Side-chain substitutions in a minibinder against a Micrococcales hydrolase

A phenylalanine stands out among the charged side chains on one helix of the target, the oxidized purine nucleoside triphosphate hydrolase from Micrococcales. An 87-residue minibinder meets this helix with its own first and third helices, and a loop extends to the neighboring surface. Every structure and binding outcome described here is computed, not measured.

Target sequence: MCLLFVIDTESRQVLLGSKRNGLGSGRVVGLGGHVEVDEEPRDAAVRESFEEAQVRVMPDALTGAGTVSFRFPAKPAWDQDVHVFTAHAWDGVPVVSDEIDPEWHAMDELPWTRMWDDARYWLPQVLAGSTIRASVEFAEDNATVSDARVELLT

Starting design: NDPYFQYILSRMSPEARAQMNRILARLARGGLNDAIYARALRQWKRERRIQRALQAALRGEDPPPPDAQLAQSMSDDEREELRRLLQ

Co-folded model of the target and the binder:
């Protein structure tokens, strides 16, 4: 998995979107998706941003922001390791697709109740420019965080 | 010719690029633009995930969750299309 957060530093907004299909449909998430076979996570972020929302982020504008490990003891098939990226330079106006409906949000007014419960534990640090290593475990409902550990690497 | 899209293609295997070019040929009647490129990428991703799901099923294995979910949601038309591609 990869996640990409496009940040408009002038307006202090982050590009998110309402997910329209698959796991987490109806939640607000960052751009991203699965890393395809023989694909690097950085290349997946570049491809997914354009594929999902016609947002162009050149590879040299991507900053690695670390990783998040998701564990679902009640549904281990959902376990994922996620590479997180940020970008402050991008091109194109976000366009709705069958995968995501793009939404700009003020960085101090994030829609926490519409996001996965883990995001509040690590996303603020990523948006502040930190590189993180996070480990998140979900409760038996597969929605509530039972344990979160966030390590700042920078 | 779009340099950003060409970069994306350059990161694909030769087989993946060939599949992508076939999808573009179907979608690009009347010209190419950002929407056609993006739609082609989404179709390419969908077809590759369906292919992996069907190959795993033929081996008696469970695919990774994204592929399994996609295969279960396929329409009859999408199954027929994939059969033609796999031959």
């Amino acid at each position: 998995m990869c996640l990409l957060f496009v940040i408009d530093t002038e307006s202090r907004q982050v590009l998110l979107g309402s997910k329209r299909n698959g796991l987490g449909s109806g939640r607000v998430v960052g751009l991203g998706g699965h890393v395809e076979v023989d694909e690097e996570p950085r290349d997946a972020a570049v491809r997914e941003s354009f594929e999902e929302a016609q947002v162009r982020v050149m590879p040299d504008a991507l900053t690695g922001a670390g990783t998040v490990s998701f564990r679902f003891p009640a549904k281990p098939a959902w376990d994922q390791d996620v590479h997180v990226f940020t970008a402050h330079a991008w091109d194109g106006v976000p366009v709705v697709s069958d995968e995501i409906d793009p939404e700009w949000h003020a960085m101090d007014e994030l829609p926490w109740t519409r996001m996965w419960d883990d995001a509040r534990y690590w996303l603020p640090q990523v948006l502040a420019g930190s590189t993180i290593r996070a480990s998140v475990e979900f409760a038996e409902d597969n929605a509530t965080v039972s344990d979160a550990r966030v390590e700042l690497l920078t | 010719n779009d340099p950003y899209f060409q970069y994306i293609l350059s990161r694909m295997s030769p087989e993946a690029r060939a599949q992508m070019n076939r999808i573009l040929a179907r979608l690009a009647r009347g010209g190419l633009n950002d929407a056609i490129y993006a739609r082609a990428l989404r179709q390419w991703k969908r077809e590759r995930r369906i292919q992996r799901a069907l190959q795993a099923a033929l081996r008696g294995e469970d695919p990774p969750p994204p592929d399994a979910q996609l295969a279960q949601s396929m329409s009859d038309d999408e199954r027929e299309e994939l059969r033609r591609l796999l031959q």

Each candidate is made from the template, the best design so far. Residues belong to the binder unless marked as the target's.

The first candidate, A35L/R49H in helix 3, gives a predicted loss of affinity. Position 35 only grazes target Q54 as either alanine or leucine, and position 49 has no stable partner before or after. Nearby, D34 loses contact with target F50, but the substituted residues' own contacts do not explain the result.

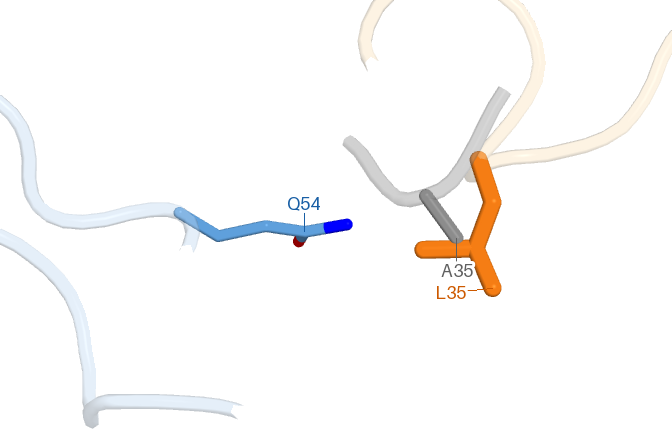
A35L beside target Q54, with the old side chain in gray, the new one in orange and the target in blue. These views use one predicted model apiece and draw its polar contacts as dashes; only those that persist from model to model count as bonds in the text.

With L41H/W44D, also in helix 3, predicted affinity decreases sharply. In the template, L41 rests against target R47, F50 and E51, and W44 against target E36 and R47. The candidate has no reliable modelled pose. Even charged side chains have nonpolar stems, and the two polar replacements probably cover these poorly.

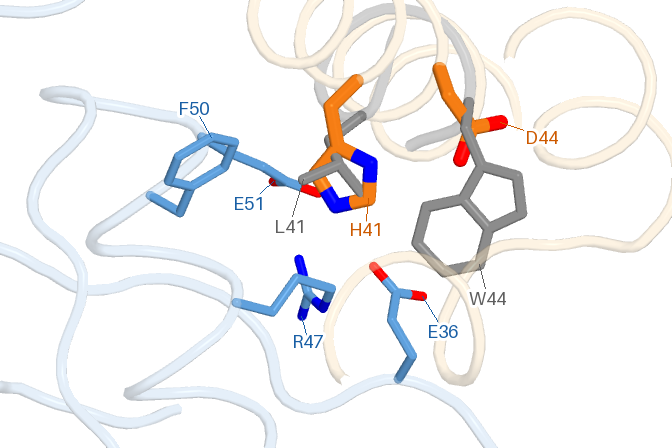
L41H/W44D with target E36, R47, F50 and E51.

I8L/D34N is predicted to be tolerated, leaving the template unchanged. In helix 1, position 8 keeps target R47 and trades target F50 for V46. In helix 3, asparagine replaces the salt bridge to target R56 with a hydrogen bond, suggesting that a neutral polar partner can serve there.

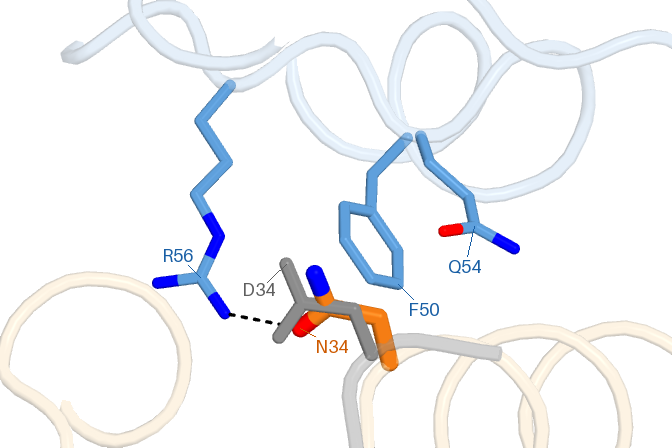
D34N with target F50, Q54 and R56.

L41E/R42E is predicted to be severely damaging, and the binder can no longer be placed with confidence. The template's R42, in helix 3, forms a salt bridge with target D98 and a hydrogen bond to the backbone of target E51. Two new carboxylates would plausibly be repelled by this acidic patch, besides giving up the leucine's nonpolar contacts.

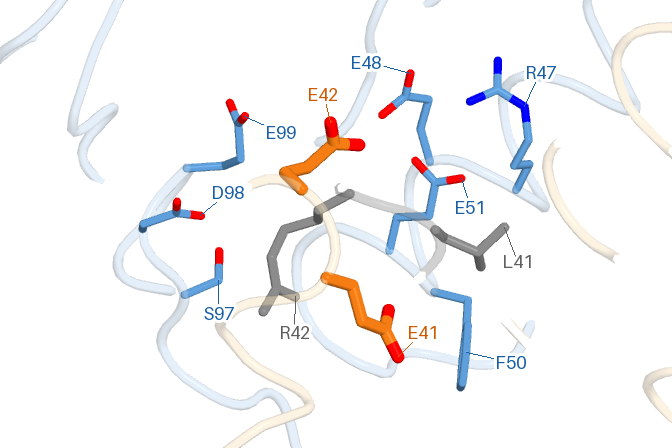
L41E/R42E with target R47, E48, F50, E51, S97, D98 and E99.

Y4I, in helix 1, leaves predicted affinity about level and is not kept. Tyrosine hydrogen-bonds to the backbone of target V46 and V57. Isoleucine cannot, yet it still lies against target V46, F50, R56 and M58, so nonpolar coverage appears to matter more than the hydroxyl.

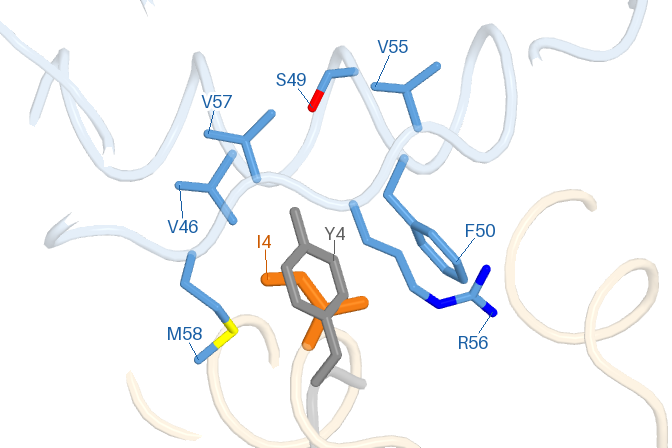
Y4I with target V46, F50, R56, V57 and M58.

D34S/L41T is predicted to impair binding. Serine hydrogen-bonds to target Q54 and R56 in place of the salt bridge, and threonine retains target R47 and E51. Neither smaller residue reaches target F50, which may contribute, although their effects cannot be separated.

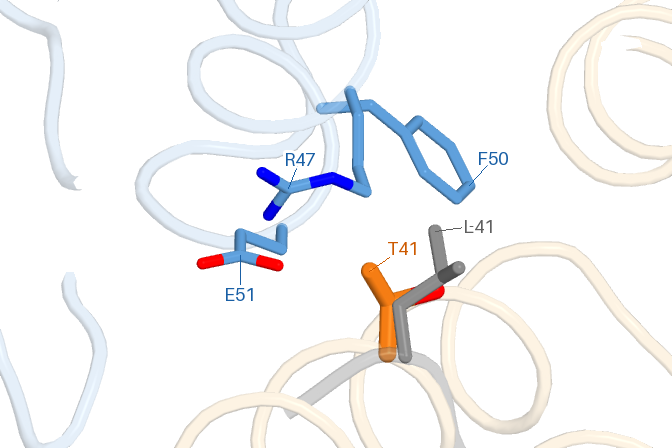
L41T with target R47, F50 and E51.

For R11F/R49L, the predicted loss is large, and no dependable pose emerges. R11, in helix 1, forms a salt bridge with target D43 that phenylalanine cannot make, whereas R49 has no steady partner. The missing bridge may matter, as may removing two positive charges near an acidic surface.

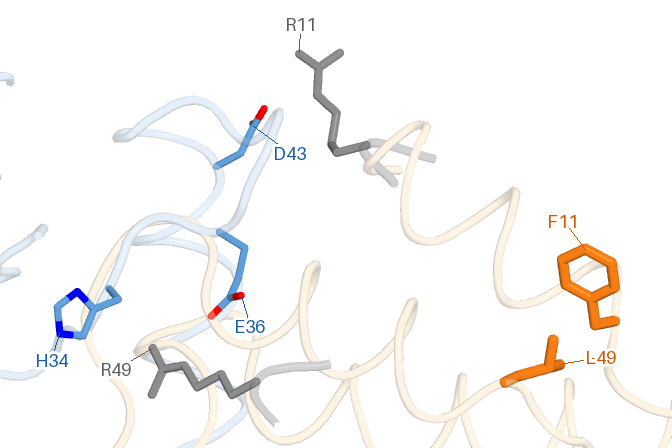
R11F/R49L laid onto the template's pose, with target H34, E36 and D43.

R42H/R52H makes little predicted difference, so the template stays. H42 gives up the salt bridge to target D98 but hydrogen-bonds to target E51 and E99. Farther along helix 3, position 52 exchanges its bridge to target E36 for contact with target V37. The new contacts may compensate for the old.

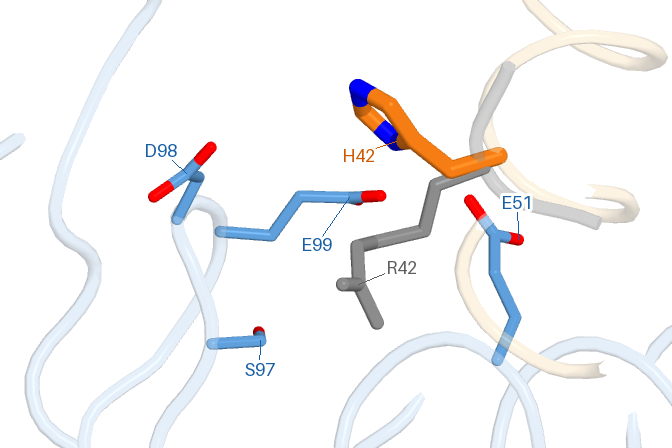
R42H with target E51, S97, D98 and E99.

D2E/L41N decreases predicted affinity steeply. In the N-terminal loop, glutamate fails to keep the salt bridge from D2 to target R56, despite its equal charge. N41 touches only target E51, losing target R47 and F50. Each polar replacement of L41 has accompanied a predicted loss, which suggests a need for nonpolar bulk, though each comes with a second substitution.

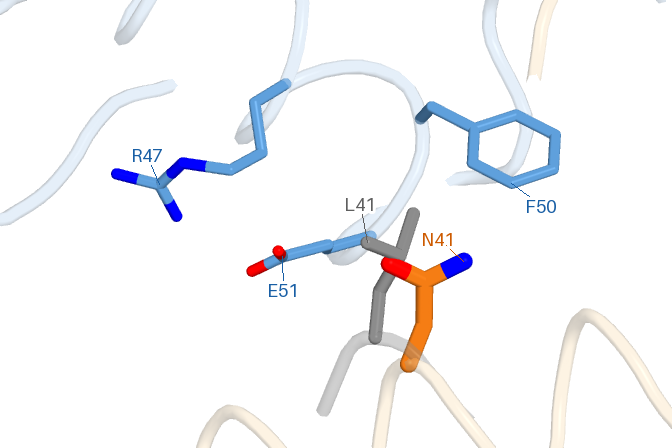
L41N with target R47, F50 and E51.

A35N/L70G brings a predicted gain and becomes the template. N35 forms a hydrogen bond to target Q54, which alanine only brushed. In the loop, L70 has no stable contact, while glycine lightly approaches target L3, V29, G30, G32 and G33. Removing the side chain may let the loop settle against these strands, but this pair alone cannot assign the credit.

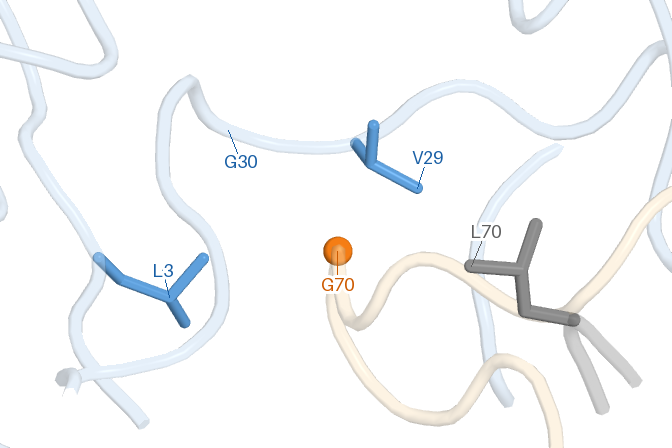
L70G with target L3, V29 and G30, the old binder laid onto the new pose.

With the loop substitutions A68I/Q72D, predicted affinity increases, and both are carried forward. Alanine merely skims target F70, F72, Q80 and W116, whereas isoleucine nestles against them and makes a backbone hydrogen bond to target W116. A branched nonpolar side chain plausibly suits this aromatic patch. Q72 has only glancing contacts, but D72 hydrogen-bonds to the side chain and backbone of target H34, despite lying near the like charge of target E48. P65, P66 and D67 also gain backbone hydrogen bonds, suggesting a better-seated loop.

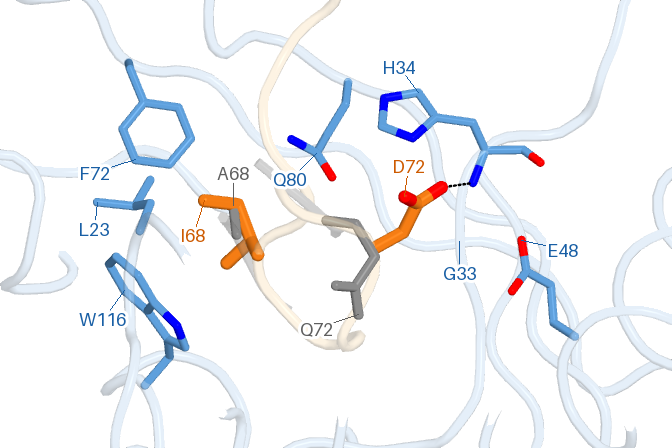
A68I/Q72D with target L23, G33, H34, E48, F72, Q80 and W116.

D2Y/I68V is predicted to be neutral and is not adopted. Valine preserves the isoleucine's contacts in the aromatic patch and adds a backbone hydrogen bond to target Q80. Y2 loses the salt bridge to target R56, which therefore seems dispensable in this template.

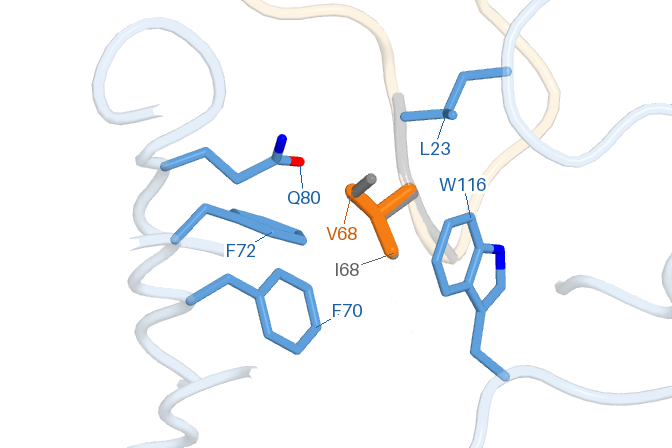
I68V with target L23, F70, F72, Q80 and W116.

Y37F, in helix 3, is predicted to be advantageous and joins the template. Both rings lie against target F50, and only a hydroxyl distinguishes them. Contact with that target residue shifts from I8 and L41 to F5 and D34. A less polar ring may fit this cluster better, though the contacts do not settle why.

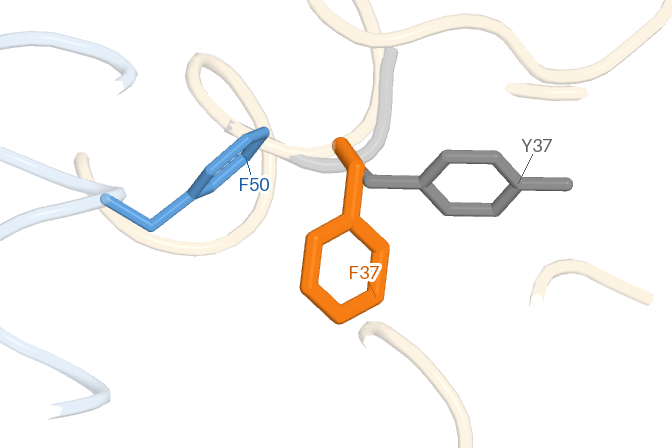
Y37F beside target F50.

After N35L, predicted affinity is essentially unchanged, and the template retains N35. Leucine loses the hydrogen bond to target Q54 at no evident cost. By inference, L70G is the likelier source of the predicted gain from A35N/L70G.

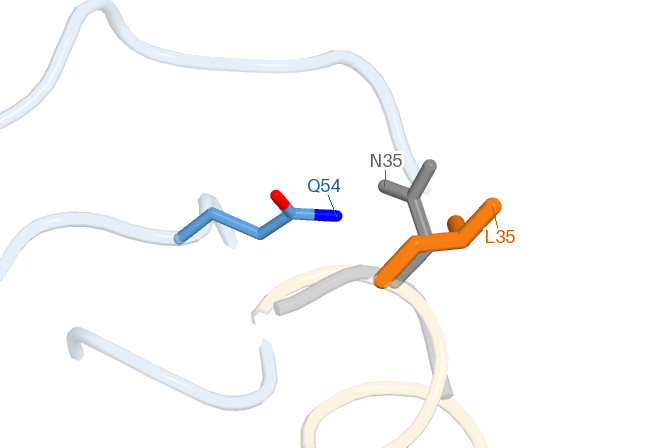
N35L beside target Q54.

D34V/P66I is predicted to be damaging. Valine still touches target F50 but offers target R56 no polar partner. I66 keeps the proline's contacts with target L23, W78 and Q80, yet neighboring P65 loses its hold on target H34 and W78. Either the missing salt bridge or a more flexible loop could be responsible.

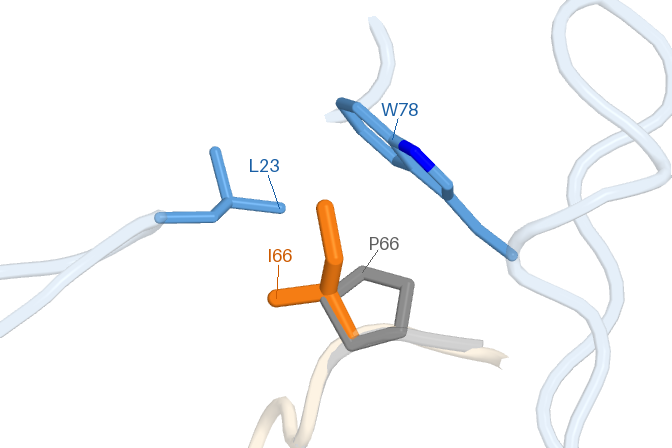
P66I with target L23 and W78.

Y4F/R11H yields neither a predicted gain nor a loss, and the template stands. Like isoleucine, F4 covers target V46, F50, R56 and M58 without the tyrosine's hydrogen bonds. H11 stays against target D43 without a salt bridge, so losing that bridge alone is unlikely to explain the result for R11F/R49L.

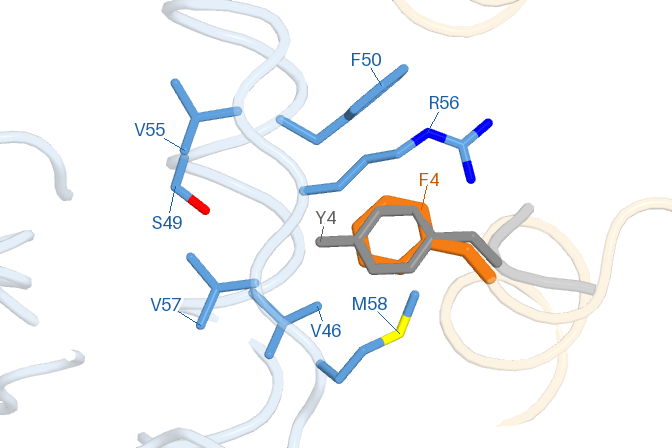
Y4F with target V46, F50, R56, V57 and M58.

The best design overall carries A35N/Y37F/A68I/L70G/Q72D. It shows a large predicted gain over the start, and its interface is modelled with confidence.

Final design: NDPYFQYILSRMSPEARAQMNRILARLARGGLNDNIFARALRQWKRERRIQRALQAALRGEDPPPPDIQGADSMSDDEREELRRLLQ

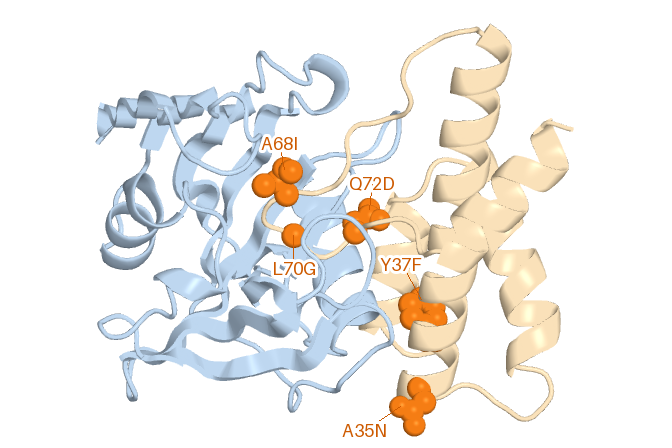
The final complex, with the target in pale blue, the binder in pale orange and the side chains that differ from the start as orange spheres.

Against this target, the predictions favor nonpolar coverage of the helix bearing target V46, R47 and F50. That means an aromatic or branched side chain at binder position 4, phenylalanine over tyrosine at 37, and, on the evidence of paired substitutions, leucine at 41 with tryptophan at 44. Around this core, they favor a polar partner for target R56 at position 34, and arginine or histidine at 11 and 42, facing the target's acidic residues. K45 bridges several target glutamates in the model, though it is untested.

In the loop, the predictions favor isoleucine or valine at 68 for the aromatic patch, glycine at 70, aspartate at 72 to bond with target H34, and possibly proline at 66. They argue against polar residues at 41, acidic pairs facing target E51, D98 and E99, and making 11 and 49 nonpolar together.